Fitting a nanobody to an acidic patch on an RCK domain

How does a binder grip a surface where glutamates sit among leucines? Covering hydrophobic side chains is generally favorable, but carboxylates and backbone groups need new partners for the water they lose. That is the problem at this site on the RCK N-terminal domain of the uncharacterized MG323 homolog from Mycoplasma pneumoniae.

The target sequence: RADFCIIGLGRFGMQVAHSLKENNFTLVLIDNDQHKTNTAAQEFDHVVCCDGSNLTALAELQLEEFSAVIVGVTNIEASIMICANLRELGQKNIIARAKNEVHNRVLRTMGIREALI

The starting nanobody: EVQLVESGGGVVQPGGSLRLSCAASGSLSSLGNLYWYRQAAGIERELIATINSLGRTVYVDSVKGRFTISRDNSENTMYLQMNSLRAEDTGLYYCAARPRGFPGLDAYWGQGTLVTVSS

Numbering runs sequentially along each chain, without an antibody scheme. All structures and effects on binding here are computational judgments from a structure prediction model, not measurements.

Initially, the nanobody's CDR1 loop meets target Ala59, Glu60 and Gln62, CDR2 reaches target Glu64 and the backbone around Glu88, and CDR3 extends toward target Thr26 and His46. Each round modifies the incumbent, the best design so far, and changes carry forward only with a predicted gain.

Round 1 puts aspartate in place of Pro99 and arginine in place of Phe102, and is predicted to be neutral. Position 99 keeps its backbone hydrogen bond to target Gln62. Arginine gives up the ring's packing against target Ala2, Thr26, Val28 and His46, suggesting that this packing is dispensable or its loss offset.

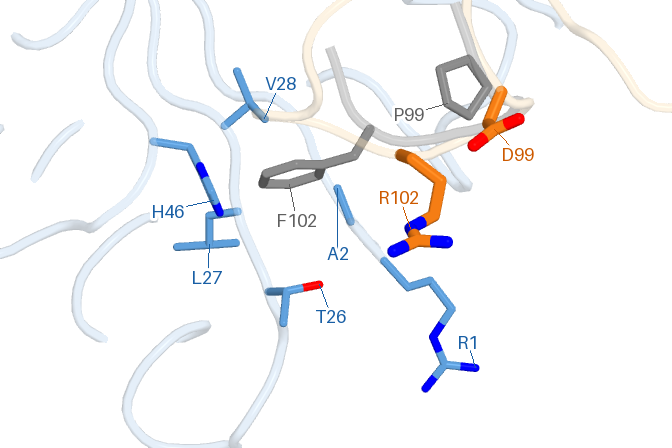
Arginine in place of Phe102 and aspartate in place of Pro99 near target Thr26 and His46, with old side chains gray, new ones orange and target residues blue. In every panel, a dashed line is a polar contact in that particular model; the text counts only contacts that most of the models share.

Round 2 tries lysine in place of Gly101 and glutamine in place of Phe102. Computed binding holds level. The backbone hydrogen bond from position 101 moves from target Gln62 to Glu65, and the aromatic packing again disappears without evident net cost.

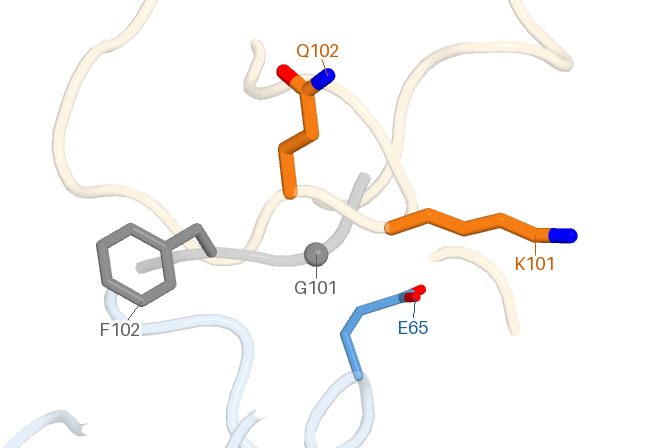
Glutamine in place of Phe102 and lysine in place of Gly101 near target Glu65, with the old binder overlaid on the new pose.

In round 3, serine in place of Asn33 and tyrosine in place of Gly104 give a predicted gain. Serine trades a hydrogen bond to the target's Ala59 backbone for one to Gln62. Tyrosine lies against target Ala2, Thr26 and His46, where glycine had no lasting contact, while binder Phe102 withdraws. Neither change can be credited alone, and both carry forward.

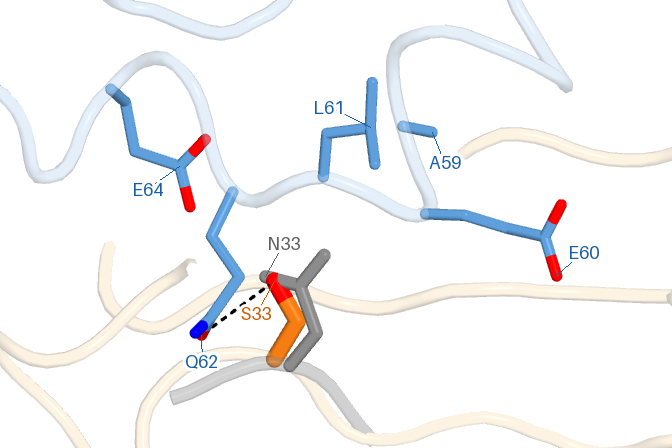
Serine in place of Asn33 beside target Ala59, Gln62 and Glu64.

Round 4, with histidine in place of Ser33 and threonine in place of Arg98, is predicted to be deleterious. Histidine finds new hydrogen bonds, including one to target Glu64, but threonine loses arginine's bond to the target's Glu60 backbone and bonds to Gln62 instead. New polar contacts apparently need not repay those they displace.

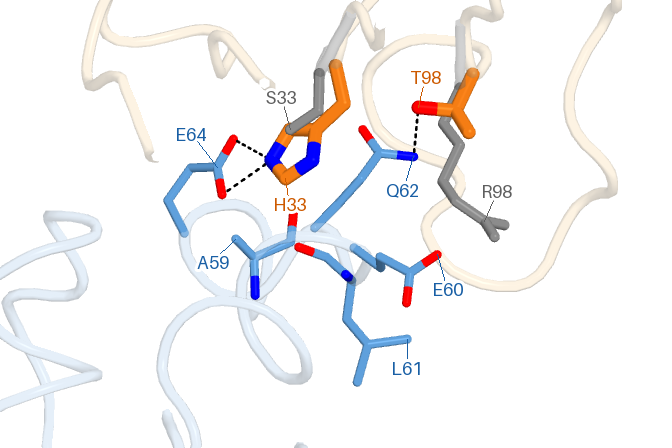
Histidine in place of Ser33 and threonine in place of Arg98 near target Glu60, Gln62 and Glu64.

Round 5 places asparagine in place of Ser33 and phenylalanine in place of Tyr35, with little effect on computed binding. Asparagine recovers its bond to the target's Ala59 backbone. Phenylalanine cannot bond to the backbone of target Glu60 but still rests against that residue, so the ring may matter more than the hydroxyl.

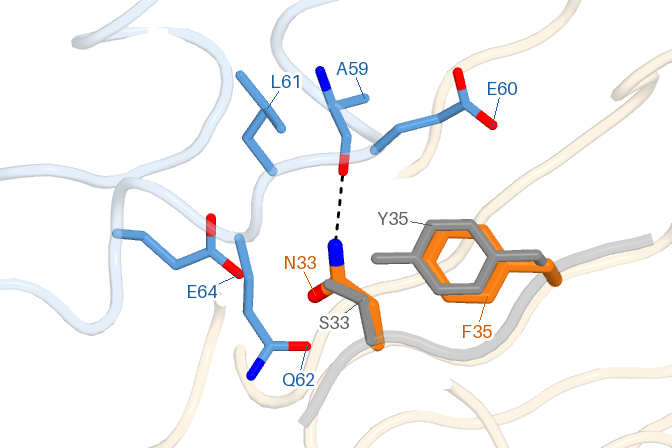
Asparagine in place of Ser33 and phenylalanine in place of Tyr35 near target Ala59 and Glu60.

Round 6 brings threonine in place of Tyr35 and leucine in place of Val58. Computed binding goes down. The short threonine loses touch with target Glu60, while leucine keeps target Leu55 and Thr56 but loses Ala59. Either lapse in packing could be responsible.

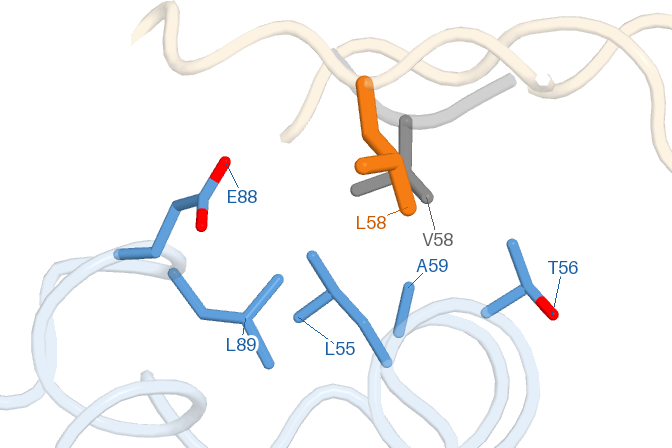
Leucine in place of Val58 beside target Leu55, Thr56 and Ala59.

In round 7, tyrosine in place of Val58 and valine in place of Phe102 are predicted to destabilize the complex. Tyrosine retains only target Leu55, and binder Arg56 loses its bond to the target's Arg87 backbone. Position 102 hardly meets the target before or after, making bulk at 58 the likelier cause.

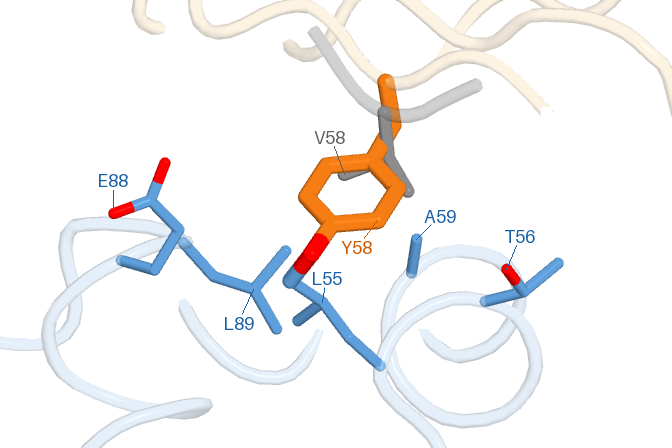
Tyrosine in place of Val58 near target Leu55, Ala59 and Leu89.

Round 8 tests leucine in place of Arg56 and tyrosine in place of Arg98, and the predicted loss is large. Leucine still touches target Leu89, but its side chain cannot hydrogen-bond to the backbone of target Arg87 and Glu88. Tyrosine drops the bond to the target's Glu60 backbone. Both changes plausibly leave carbonyl oxygens short of donors.

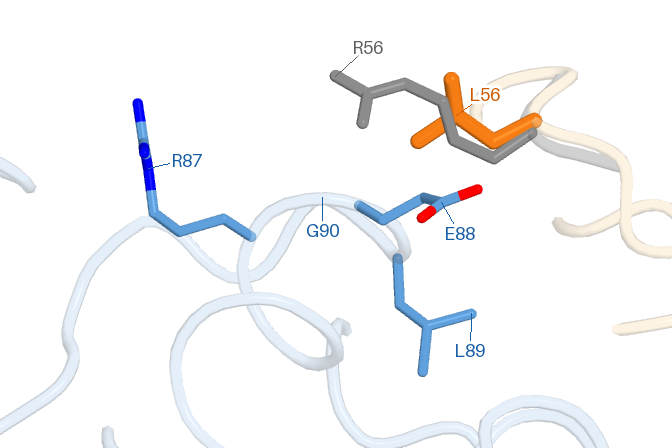
Leucine in place of Arg56 beside target Arg87, Glu88 and Leu89.

Round 9, glutamate in place of Pro99 with asparagine in place of Tyr104, is predicted to be neutral. The backbone bond from position 99 to target Gln62 survives. Tyrosine's packing vanishes, but binder Phe102 settles against target Asp3 and Thr26, perhaps compensating.

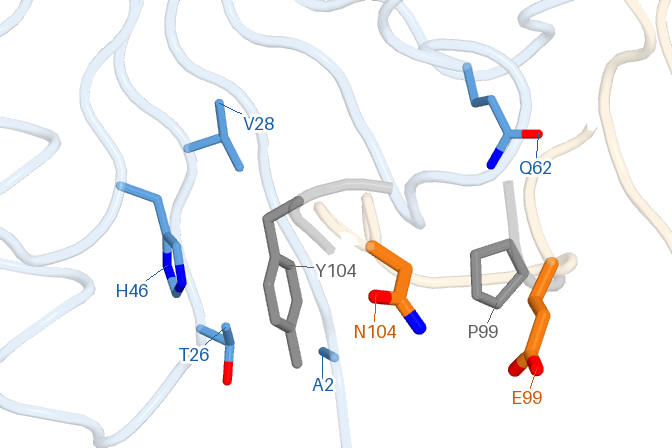
Asparagine in place of Tyr104 and glutamate in place of Pro99 near target Thr26, His46 and Gln62.

Round 10 combines arginine in place of Gly101 with asparagine in place of Tyr104. Computed binding stays about the same. Neither new residue holds a steady contact, though fresh framework packing, from binder Tyr37 to target Glu60 and binder Val60 to target Thr56, may balance the missing ring.

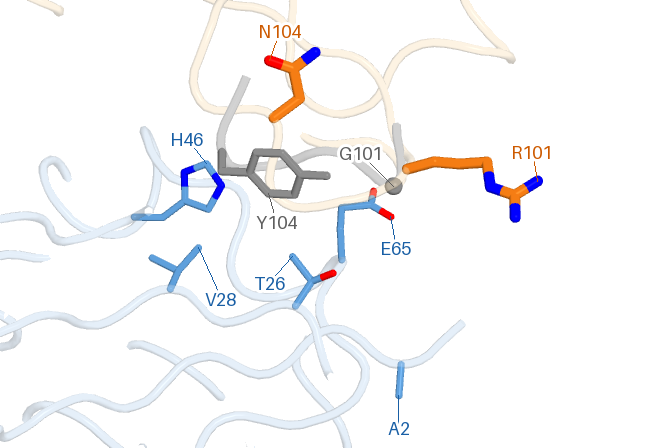
Asparagine in place of Tyr104 and arginine in place of Gly101 near target His46 and Glu65.

In round 11, tryptophan in place of Phe102 and aspartate in place of Tyr104 produce a predicted loss. Tryptophan covers target Arg1, Ala2 and His46, and aspartate hydrogen-bonds to that histidine. These additions may not make up for losing tyrosine's packing and binder Arg98's bond to the target's Glu60 backbone.

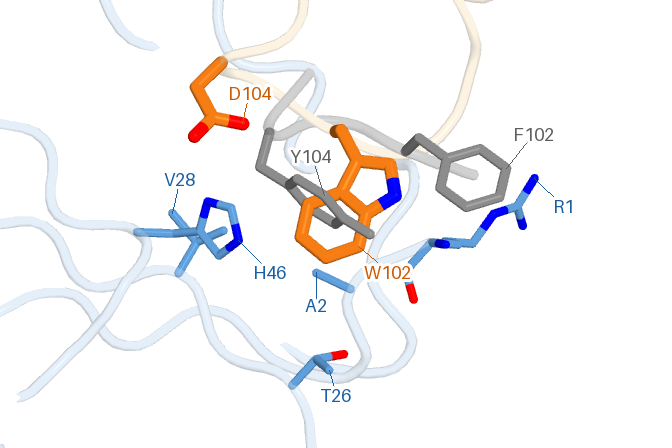
Tryptophan in place of Phe102 and aspartate in place of Tyr104 near target Arg1, Ala2 and His46.

Round 12 introduces methionine in place of Leu28 and leucine in place of Gly55, a pair predicted to be neutral. Neither binder position steadily engages the target before or after, which fits the outcome.

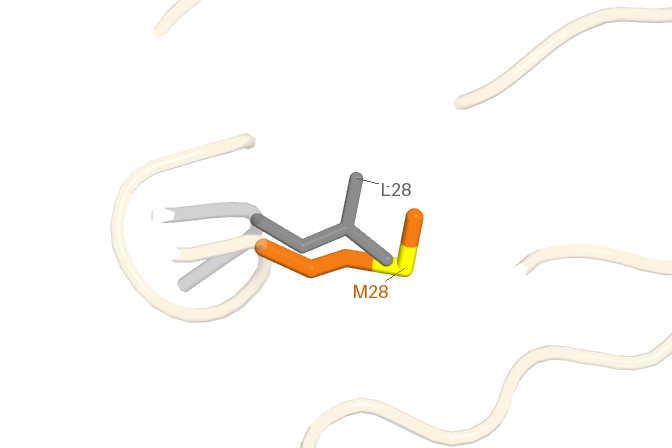
Methionine in place of Leu28, with no target residue close enough to draw.

Round 13 uses leucine in place of both Arg56 and Val58. Computed binding falls sharply. The bonds to the target's Arg87 and Glu88 backbone disappear again, along with position 58's contact with target Ala59. Sharing so large a drop with round 8 points toward Arg56, although neither round changes it alone.

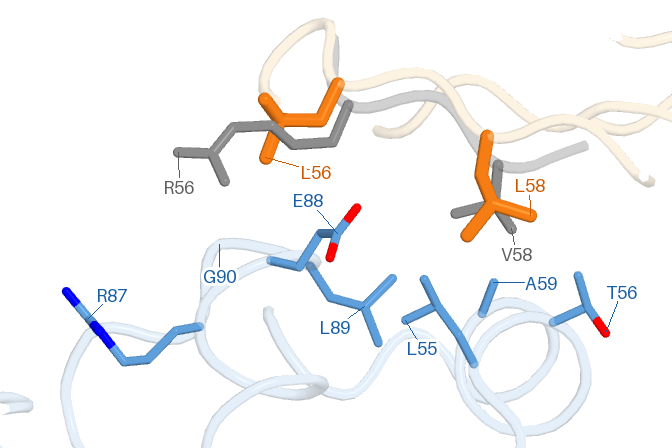
Leucine in place of Val58 and Arg56 near target Ala59, Arg87 and Glu88.

Round 14, with aspartate in place of both Pro99 and Gly101, is predicted to stabilize the complex. Asp99 keeps the backbone bond to target Gln62, Asp101 makes one to target Arg1, and binder Tyr35 adds a bond to the target's Ala59 backbone. Neither acid forms a salt bridge, so they may act through loop shape. Both join the incumbent.

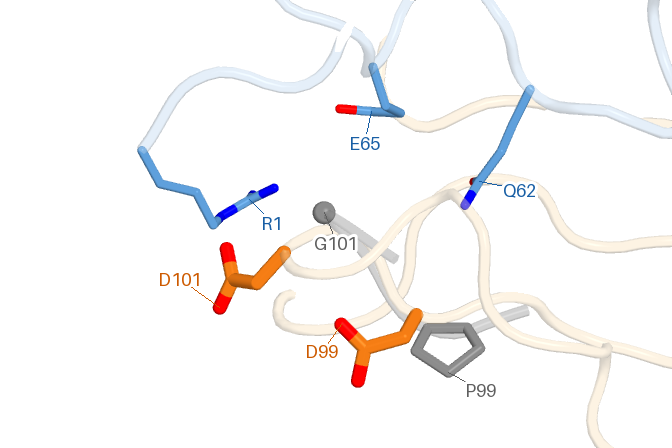
Aspartate in place of Gly101 and Pro99 near target Arg1, Gln62 and Glu65.

Round 15 puts glycine in place of both Asp101 and Tyr104, and is predicted to be deleterious. Position 101 switches its backbone bond from target Arg1 to Gln62, and position 104 stops packing against target Asp3, Thr26 and His46. Binder Ser33 and Asn52 also lose hydrogen bonds to target Glu64. A more flexible loop could contribute.

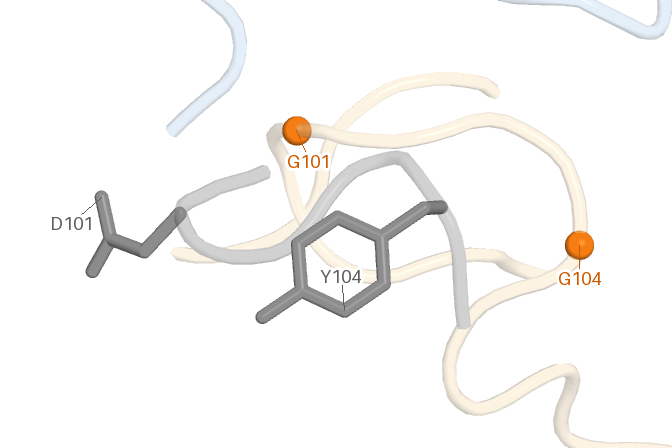
Glycine in place of Tyr104 and Asp101, with the old binder overlaid on the new pose and no target residue close enough to draw.

In round 16, methionine in place of Leu28 and arginine in place of Phe102 yield a slight predicted gain. Neither position has a lasting target contact before or after, so the contacts offer no explanation. Both changes are kept.

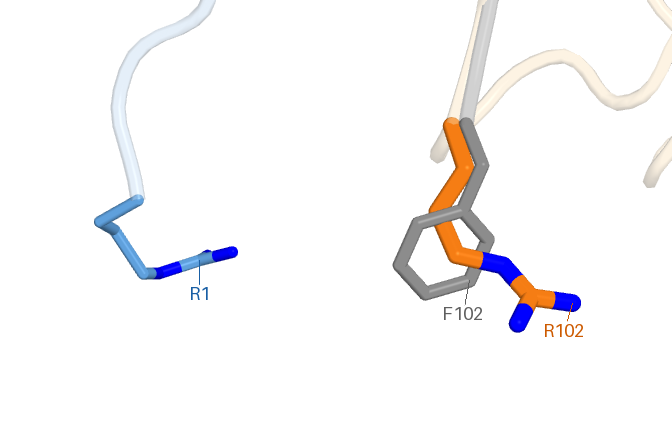
Arginine in place of Phe102, shown with target Arg1.

Round 17 tries glycine in place of Asp101 and tryptophan in place of Arg102. Computed binding goes down. Tryptophan spreads across the target around Thr26, Val28 and His46, but binder Ser33 loses its bond to target Glu64, and binder Tyr35 its bond to the target's Ala59 backbone. The added CDR3 packing may come at CDR1's expense.

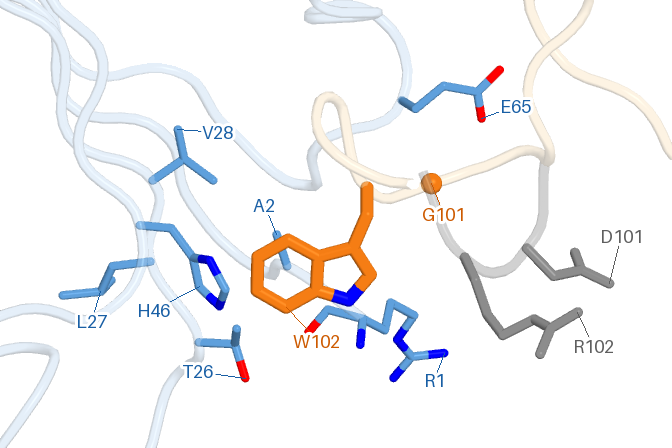
Tryptophan in place of Arg102 and glycine in place of Asp101 near target Thr26, Val28 and His46, with the old binder overlaid on the new pose.

The best design is therefore the incumbent from round 16, carrying Met28, Ser33, Asp99, Asp101, Arg102 and Tyr104. Its computed binding is far better than the starting nanobody's, and its interface is predicted with confidence.

Its sequence: EVQLVESGGGVVQPGGSLRLSCAASGSMSSLGSLYWYRQAAGIERELIATINSLGRTVYVDSVKGRFTISRDNSENTMYLQMNSLRAEDTGLYYCAARDRDRPYLDAYWGQGTLVTVSS

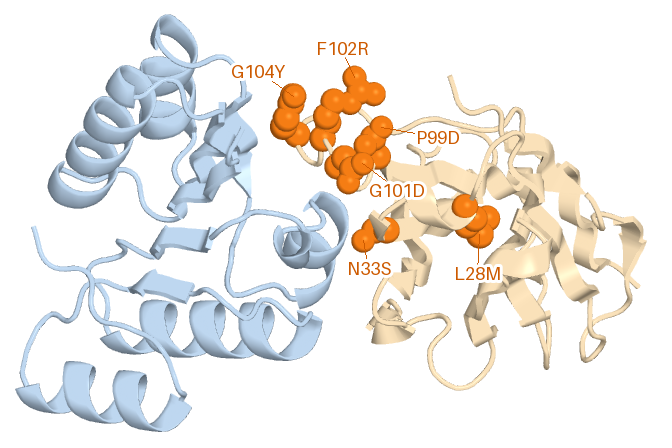
The whole final complex, with the target pale blue, the binder pale orange and side chains that differ from the start as orange spheres.

Since all changes come in pairs, lessons about single positions are inferences. The predictions most clearly favor hydrogen-bond donors for the target's backbone: binder Arg56 for target Arg87 and Glu88, and probably binder Arg98 for target Glu60. They also favor an aromatic ring at binder position 35 and a compact valine at 58, fitted against target Leu55, Thr56 and Ala59. Serine or asparagine suits binder position 33. Binder Tyr37, Asn52, Ser53 and Arg100 partner the target's glutamates, though no round varies them.

In CDR3, the predictions favor aspartates at 99 and 101 together, with tyrosine at 104, although asparagine there is tolerated in some combinations. They argue against leucine at 56, larger side chains at 58, and tryptophan at 102 bought at the cost of Asp101 or Tyr104. On this surface, preserving hydrogen bonds to the target's backbone appears to count for more than adding hydrophobic bulk.